Biochemist: How does an antibody grip a mostly helical surface where charged side chains crowd around a few hydrophobic ones? Burying a charge costs it its water, so the binder has to offer a polar partner in return. That is the problem at this site on the Trp operon repressor from Gammaproteobacteria.

The target sequence is MNTSSHFDQLITHLFSCQSEETLSVALQELLTPSEVTEISKRLQIFRLLEDGVPQREIAKQLGVGIATVTRGSRALKAKEGNE

The starting Fv is VH: EVQLQQSGAELVKPGASVKLSCTASGFSSNQQLSHWVKQRPEQGLEWIGRIHTRKGLTKYDPKFQGKATITADTSSNTAYLQLSSLTSEDTAVYYCARGYSLVYWGQGTTLTVSS VL: DIVLTQSQKFMSTSVGDRVSVTCKASQNIGDDLAWYQQKPGQSPKALIYSASYRYSGVPDRFTGSGSGTDFTLTISNVQSEDLAEYFCQQNFREPLTFGGGTKLEIK

The two are predicted to dock like this:
Amino acid sequence: MNTSSHFDQLITHLFSCQSEETLSVALQELLTPSEVTEISKRLQIFRLLEDGVPQREIAKQLGVGIATVTRGSRALKAKEGNE
Amino acid sequence: EVQLQQSGAELVKPGASVKLSCTASGFSSNQQLSHWVKQRPEQGLEWIGRIHTRKGLTKYDPKFQGKATITADTSSNTAYLQLSSLTSEDTAVYYCARGYSLVYWGQGTTLTVSS
Amino acid sequence: DIVLTQSQKFMSTSVGDRVSVTCKASQNIGDDLAWYQQKPGQSPKALIYSASYRYSGVPDRFTGSGSGTDFTLTISNVQSEDLAEYFCQQNFREPLTFGGGTKLEIK
């Protein structure tokens, strides 16, 4: 069990949102515009990696440096599964 | 080279169950999404569901809830589709596919349910 | 469920022509649409992802366009081997759904 109370409180806060609209507001209140962009692009990197798109092509499509794609690839490999 | 190899054709009686398999090779550790798709003549393609193969987490189209069970065995890189209480409506070609965008497709398995 | 409508079930064309296959989504799906080719007796082959990006090995004569609700697969300089059924598919929300397909006949 994760015992970090601050992270658990964050998850509880987000889970209380009952619509996409409410969740969007909650995330935008918590995150800076650049953080929103970074997380959104990280999700797209994961999806393109899932499809086997070459990392250089991912960087080109998303307008990010190759290092950003490589960090995403390492993060995905380090995880124990996702939805 | 990535490949999805599906099990052979099946002829089964109504009321039975069947388990179809799909063995993957050449995929990277980043590629964990496995899908099953049903195709009947004149009725097109229907997404059954998917599994995250490492975690075993599934999602199904509600139309297939209770009909289909998707599992995976990571040691053999094999995904399975079990269909229960078979009827003539289950006669179809079943594909496995991989990717977020269903990029890679198996060759298909023909299931015939005949009394 | 998001319904994808391909209004033309059959289309006929000639080698060298340009043909467009359309797909309309029942709601805004951004660019989260893919196109597939299925030749007779074969499994589907992925052509386009994210509305407009070709997969590796897909000829340049296949182009995808559109966003939101209206999408088009254009085949320029049609070849005899393009005889197939073409499907759109959305990845915006589960359950994933497919268009009804458009069968392209080559004369």
């Amino acid at each position: 069990m994760n015992t970090s109370s601050h992270f658990d409180q964050l998850i509880t806060h987000l889970f209380s949102c009952q619509s996409e609209e409410t969740l969007s507001v909650a995330l935008q209140e918590l995150l800076t515009p650049s953080e929103v962009t970074e997380i959104s692009k990280r999700l797209q990197i994961f999806r393109l990696l899932e499809d086997g798109v070459p990392q250089r092509e991912i960087a080109k499509q998303l307008g990010v440096g190759i290092a950003t794609v490589t960090r995403g690839s390492r993060a995905l490999k380090a995880k124990e599964g996702n939805e | 080279e990535v490949q999805l190899q599906q099990s052979g054709a099946e002829l089964v009686k109504p009321g039975a169950s069947v388990k179809l398999s799909c063995t993957a090779s050449g995929f990277s550790s980043n590629q964990q999404l496995s899908h099953w798709v049903k195709q009947r003549p004149e009725q097109g393609l229907e997404w059954i569901g998917r599994i995250h193969t490492r975690k075993g987490l599934t999602k199904y189209d509600p139309k297939f809830q209770g009909k289909a069970t998707i599992t995976a065995d990571t040691s053999s890189n094999t995904a399975y589709l079990q269909l229960s209480s078979l009827t003539s409506e289950d006669t179809a070609v079943y594909y496995c596919a991989r990717g977020y965008s269903l990029v890679y497709w198996g060759q298909g398995t023909t299931l015939t349910v005949s009394s | 469920d998001i319904v994808l409508t391909q209004s033309q079930k059959f289309m006929s064309t000639s080698v060298g022509d340009r043909v467009s296959v359309t797909c309309k989504a029942s709601q805004n799906i951004g660019d989260d649409l893919a196109w597939y080719q299925q030749k007779p007796g074969q499994s589907p082959k992925a052509l386009i992802y994210s509305a407009s990006y070709r997969y590796s090995g897909v000829p340049d004569r296949f182009t995808g366009s559109g966003s939101g609700t209206d999408f088009t697969l254009t085949i320029s300089n049609v070849q005899s081997e393009d005889l197939a059924e073409y499907f759109c598919q959305q990845n915006f929300r589960e359950p994933l759904t497919f268009g009804g397909g458009t069968k392209l006949e080559i004369k």

Structural biologist: Every structure and outcome here is a computed prediction, with nothing measured at the bench. Numbering runs sequentially along each chain. Binder residues carry VH or VL, and all others are the target's. Each design is compared with the template, the best so far.

Biochemist: VH Leu33, in CDR-H1, packs against Glu50 and hydrogen-bonds to it through its backbone. Is VH Leu33Tyr affinity-enhancing, affinity-reducing or neutral?

Structural biologist: Predicted neutral, so the template stays. The tyrosine keeps the packing without the hydrogen bond. VH Asn30 loses contact with Ser73 and Lys77, and VH Tyr104 loses its bond to Asp51, which suggests these contacts are not decisive.

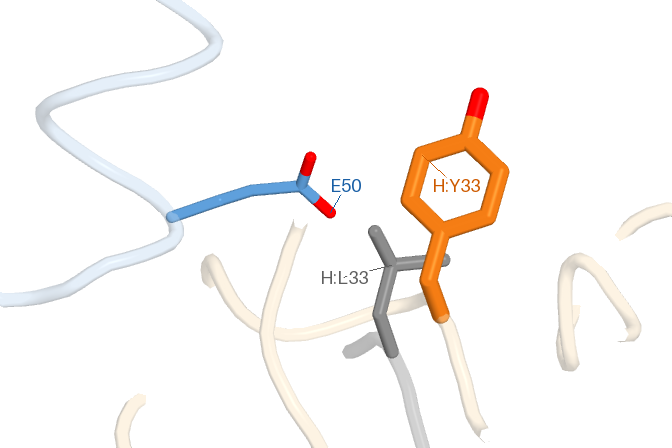
VH Leu33Tyr beside Glu50, with the old side chain gray, the new one orange and target residues blue. In every panel, a dashed line is a polar contact in that particular model; only those that persist from model to model count as bonds in the text.

Biochemist: VH Ser29 grazes Lys77, VH Tyr104 hydrogen-bonds to the Asp51 backbone, and VL Tyr53 rests on Gln61. Does VH Ser29Ala/VH Tyr104Met/VL Tyr53Val do anything to binding?

Structural biologist: Yes, it weakens predicted binding, and we keep the template. The alanine brushes Glu80, the methionine makes no lasting contact, and the valine still meets Gln61. The VH Asn30 bond to Ser73 also goes. Removing two aromatic rings may matter, but no single mutation can be blamed.

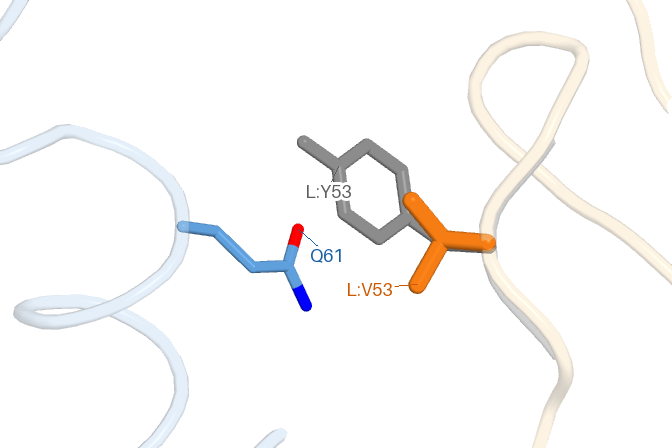
VL Tyr53Val with Gln61.

Biochemist: VH Gln32 bonds to Glu50 through its backbone, VH Thr53 has no regular target contact, and VL Tyr55 skims Asp51. Is VH Gln32Arg/VH Thr53Arg/VL Tyr55Phe better, worse or the same?

Structural biologist: Better in the prediction, and it becomes the template. VH Arg32 forms a salt bridge with Glu50 and lies against Leu76 and Glu80, while the other two positions engage much as before. VH Asn30 releases Ser73 and Lys77, and VH Leu33 loses its hydrogen bond. Arginine plausibly suits this spot, offering both charge and a long stem for packing, though the three mutations share the credit.

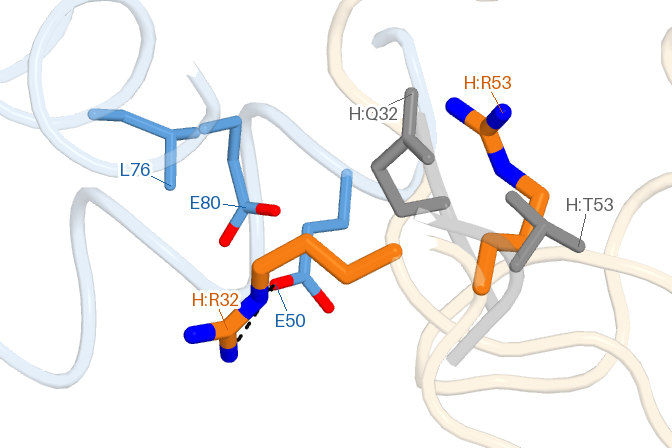
VH Gln32Arg and VH Thr53Arg with Glu50, Leu76 and Glu80.

Biochemist: VL Leu96, in CDR-L3, makes no consistent contact with the target. Is binding lost with VL Leu96Arg?

Structural biologist: No, predicted binding improves, and this is the new template. The arginine doesn't engage the target either. VH Tyr100 gains packing on Glu50, while VH Gln31 loses its bond to that residue's backbone. The contacts don't explain the gain, which may be indirect.

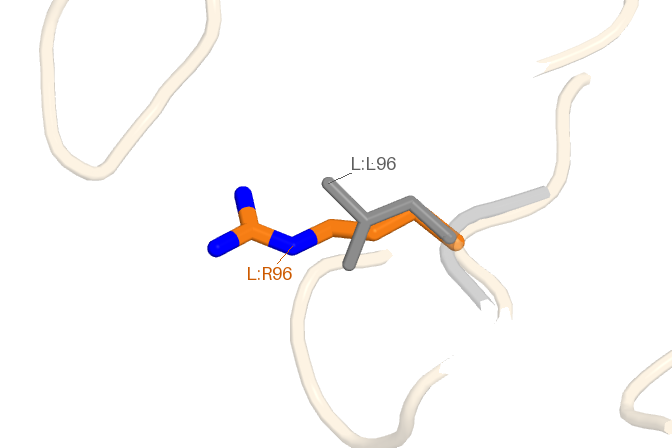
VL Leu96Arg, with no target residue near enough to draw.

Biochemist: VH Lys55, in CDR-H2, also has no stable target contact. Say we engineer in VH Lys55Arg. Gain, loss or no real change?

Structural biologist: No real change is predicted, so it isn't kept. The arginine preserves the charge and finds no steady partner, which probably explains the indifference. Elsewhere, VH Asn30 slips off Leu49.

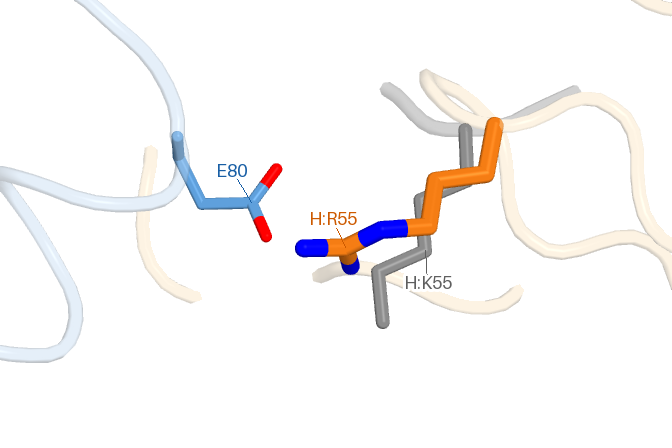
VH Lys55Arg with Glu80.

Biochemist: VH Asn30 sits against Leu49 and Leu76. In CDR-H3, VH Gly99 lightly touches Glu50 and Asp51, and VH Val103 packs on Asp51. Is VH Asn30Asp/Gly99Ser/Val103Ile an improvement?

Structural biologist: No, a predicted step backward, and the template holds. The aspartate only grazes its neighbors. The serine bonds to the Glu50 backbone, and both it and the isoleucine pack against Asp51. A new carboxylate near Glu50 and Glu80 could be unwelcome, as could losing glycine's flexibility, but the effects aren't separable.

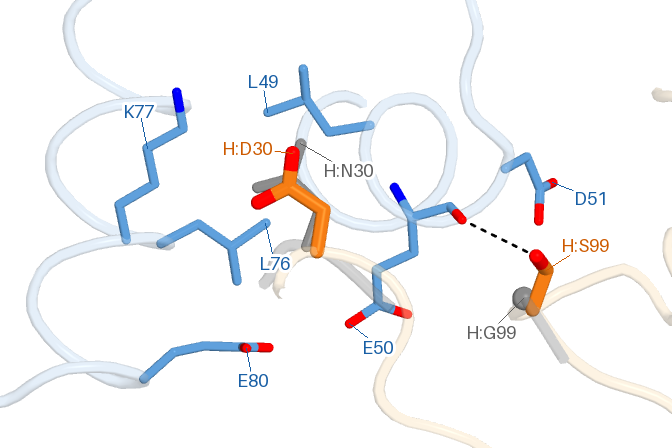
VH Asn30Asp and VH Gly99Ser with Leu49, Glu50, Asp51, Leu76, Lys77 and Glu80.

Biochemist: Take VH Val103 alone, resting on Asp51. How would you classify VH Val103Ala?

Structural biologist: Neutral for predicted affinity, leaving the template unchanged. Alanine still reaches Asp51, and VH Tyr104 and VL Phe55 now pack there too, while VH Tyr100 comes off Glu50. The neighbors seem able to cover for the smaller side chain.

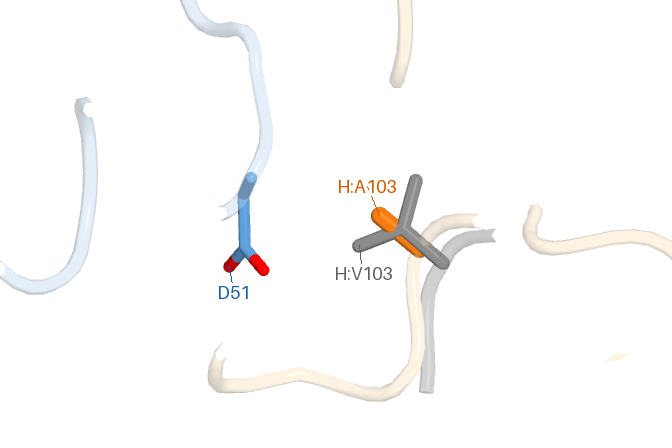
VH Val103Ala with Asp51.

Biochemist: And VH Asn30, against Leu49 and Leu76? Does VH Asn30Ala affect binding at all?

Structural biologist: Not really, it is modelled as neutral and isn't adopted. Alanine contacts both leucines, so the amide looks dispensable. VH Gln31 gains packing on Glu50, and VH Tyr104 bonds to the Asp51 backbone.

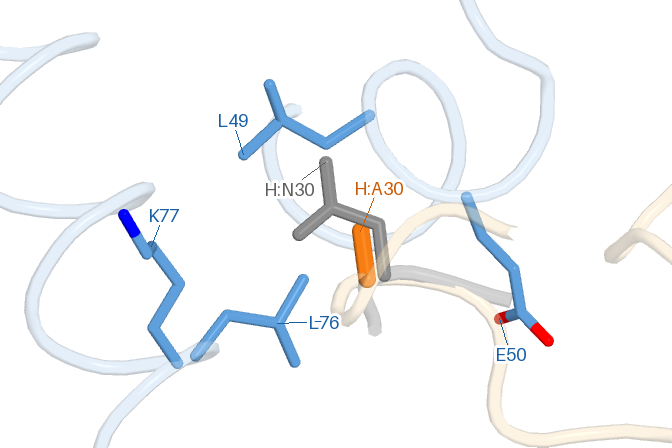
VH Asn30Ala with Leu49, Glu50, Leu76 and Lys77.

Biochemist: VH Gly99 only brushes Glu50 and Asp51. Is VH Gly99Pro better, worse or the same as the template?

Structural biologist: Worse by prediction, so glycine stays. Proline touches the pair just as lightly, but CDR-H1 contacts shift. VH Arg32 leaves Leu76 and Glu80, VH Asn30 trades Leu49 for Glu80, and VH Gln31 engages Glu50. Proline's ring may force a backbone shape that fits less well.

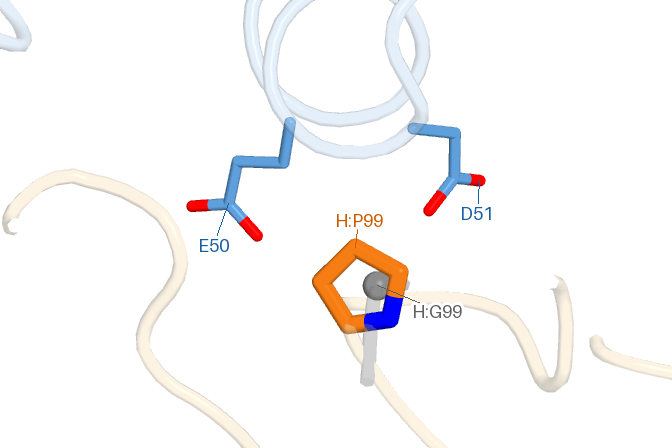
VH Gly99Pro with Glu50 and Asp51.

Biochemist: In the current template, VH Leu33 makes only glancing contact with Glu50. Is binding lost with VH Leu33Tyr here?

Structural biologist: No, there is a predicted gain, and we carry it forward. The tyrosine itself hardly meets Glu50. VH Gln31 regains its bond to the Glu50 backbone and VL Phe55 settles on Asp51, while VH Tyr100 leaves Glu50. Since this mutation was neutral earlier, its benefit seems indirect and dependent on the surrounding sequence.

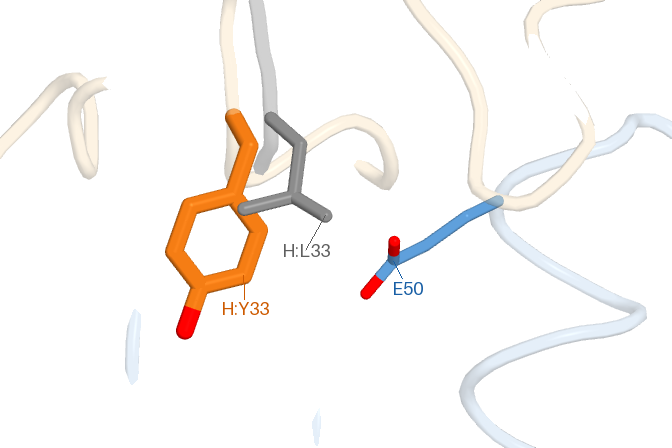
VH Leu33Tyr with Glu50.

Biochemist: VH Tyr100 packs against Arg47 and hydrogen-bonds to it, and its backbone bonds to Asp51. VH Ser101 bonds to Asp51 through both backbone and side chain, and VL Phe55 lies against that aspartate. With VH Tyr100Met/VH Ser101Leu/VL Phe55Leu, gain, loss or no real change?

Structural biologist: A large predicted loss, so the template stands. Methionine packs on Arg47 and Glu50, VH Leu101 packs on Asp51, and VL Leu55 loses contact. Both side-chain hydrogen bonds vanish. The backbone bonds to Asp51 survive, and VH Leu102 and VH Val103 add more, yet that is not enough. Covering charges with hydrophobic groups in place of hydroxyls is probably costly, though these mutations aren't assessed separately.

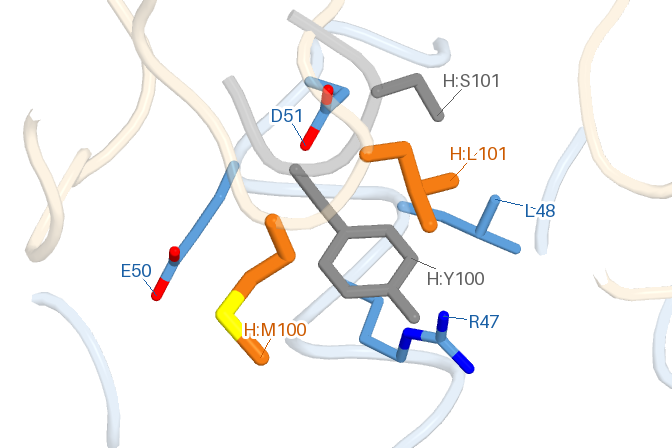
VH Tyr100Met and VH Ser101Leu with Arg47, Leu48, Glu50 and Asp51.

Biochemist: VH Ser29 skims Lys77 and Glu80. Is VH Ser29Asp an improvement?

Structural biologist: No, the predictions are roughly equal, and serine stays. The aspartate merely grazes Lys77, with no salt bridge, so the position looks peripheral. Elsewhere, VL Asp32 pairs with Arg47, while VH Arg54 loses a hydrogen bond to the Lys79 backbone.

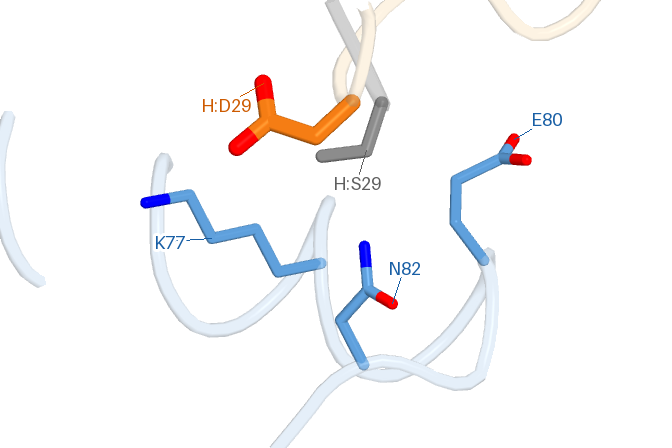
VH Ser29Asp with Lys77, Glu80 and Asn82.

Biochemist: With VH Tyr33 in place, VH Gly99 still just brushes Glu50 and Asp51. How does VH Gly99Pro classify now?

Structural biologist: Affinity-reducing in the model, and again set aside. Proline now packs on both acids, and VL Asp32 pairs with Arg47, but VH Asn30, VH Arg54 and VL Phe55 each lose a contact. Every design replacing this glycine fares worse, which suggests the loop needs its small size or backbone freedom.

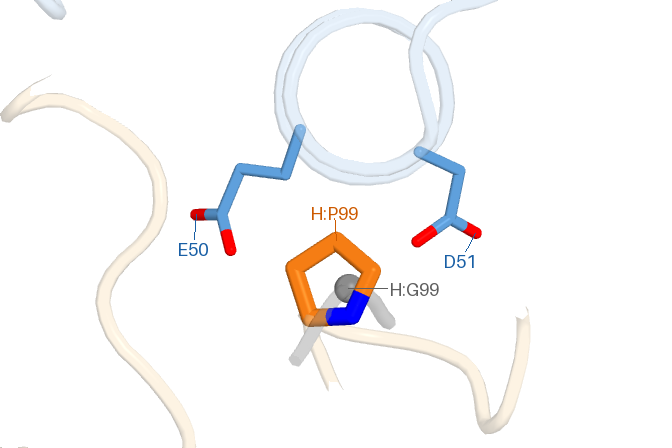
VH Gly99Pro with Glu50 and Asp51.

Biochemist: VH Lys55 remains without a steady partner. Does VH Lys55Arg do anything on this template?

Structural biologist: Not really, it is computed to be neutral, and lysine stays. The arginine forms no lasting contact and the interface is unchanged. Either cation seems acceptable.

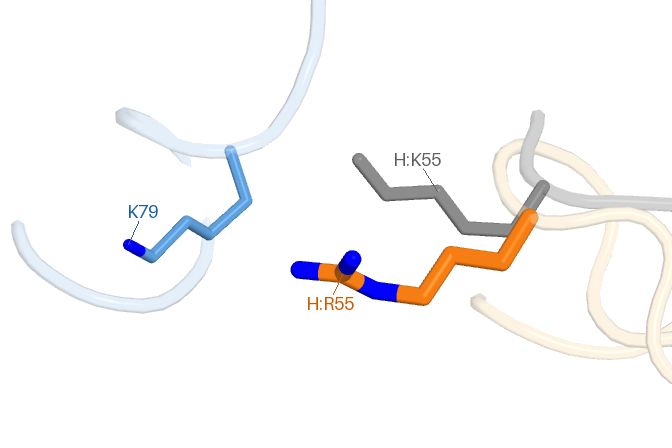
VH Lys55Arg with Lys79.

Biochemist: VL Tyr49, a framework residue, packs against Leu48, Val53 and Gln61 and hydrogen-bonds to Gln61. Is VL Tyr49Leu better, worse or the same?

Structural biologist: Predicted worse, so tyrosine remains. Leucine gives up all those contacts and packs on Asp51 instead. VL Tyr53 picks up Val53, but VL Phe55 loses Asp51 and VH Arg54 loses Lys79. Tyrosine probably fits because its ring covers the hydrophobic patch while its hydroxyl reaches the glutamine.

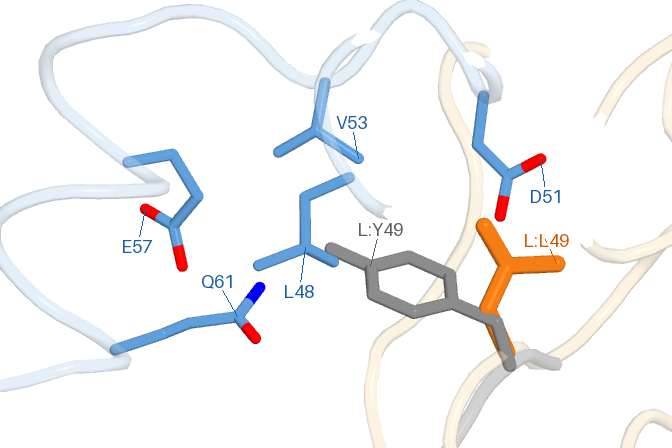
VL Tyr49Leu with Leu48, Asp51, Val53, Glu57 and Gln61.

Biochemist: VH Ser101 holds Asp51 with backbone and side-chain hydrogen bonds. Is binding lost with VH Ser101Glu?

Structural biologist: Yes, predicted binding falls sharply, and the template is retained. The model can't place this variant reliably, so its contacts are unknown. The likely problem is a larger, negative side chain facing Asp51 where a small hydrogen-bond donor sat.

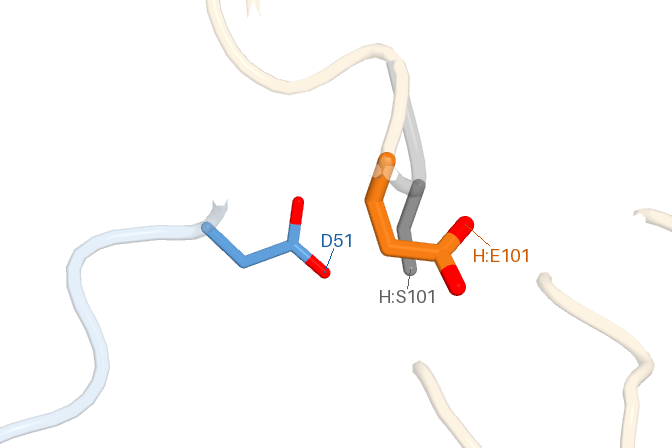
VH Ser101Glu with Asp51, the variant overlaid on the template's pose.

Biochemist: Which design is best overall?

Structural biologist: The one carrying VH Gln32Arg/Leu33Tyr/Thr53Arg and VL Tyr55Phe/Leu96Arg. It is predicted to bind far better than the start, with a confidently modelled interface.

Its sequence is VH: EVQLQQSGAELVKPGASVKLSCTASGFSSNQRYSHWVKQRPEQGLEWIGRIHRRKGLTKYDPKFQGKATITADTSSNTAYLQLSSLTSEDTAVYYCARGYSLVYWGQGTTLTVSS VL: DIVLTQSQKFMSTSVGDRVSVTCKASQNIGDDLAWYQQKPGQSPKALIYSASYRFSGVPDRFTGSGSGTDFTLTISNVQSEDLAEYFCQQNFREPRTFGGGTKLEIK

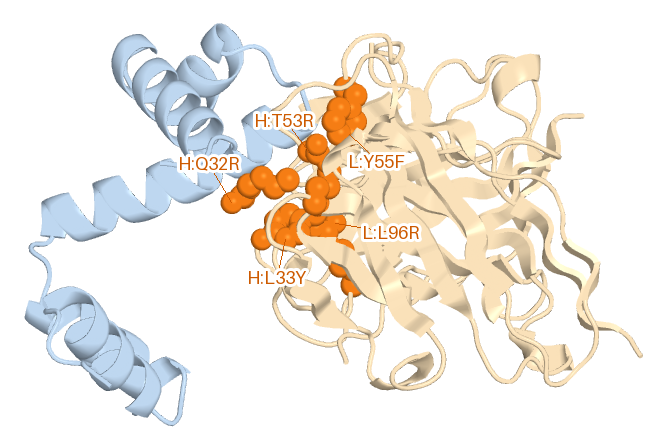
The whole final complex, with the target pale blue, the binder pale orange and side chains that differ from the start as orange spheres.

Biochemist: So what does this target want from a binder?

Structural biologist: The predictions favor polar partners for Arg47, Glu50 and Asp51. That means serine at VH 101 for Asp51, tyrosine at VH 100 for Arg47 and arginine at VH 32 for Glu50, although support for the last two comes from combined mutations. They also favor glycine at VH 99 and tyrosine at VL 49 across Leu48, Val53 and Gln61. At the edges, VH Arg54 bonds to the Lys79 and Glu80 backbones and VL Arg93 pairs with Glu20, but neither is varied.

VH Tyr33 and VL Arg96 appear to help indirectly, while VH 30 and VH 103 tolerate alanine. The predictions argue against an acid facing Asp51, proline at VH 99, and trading the interface's key hydroxyl-bearing residues for purely hydrophobic ones.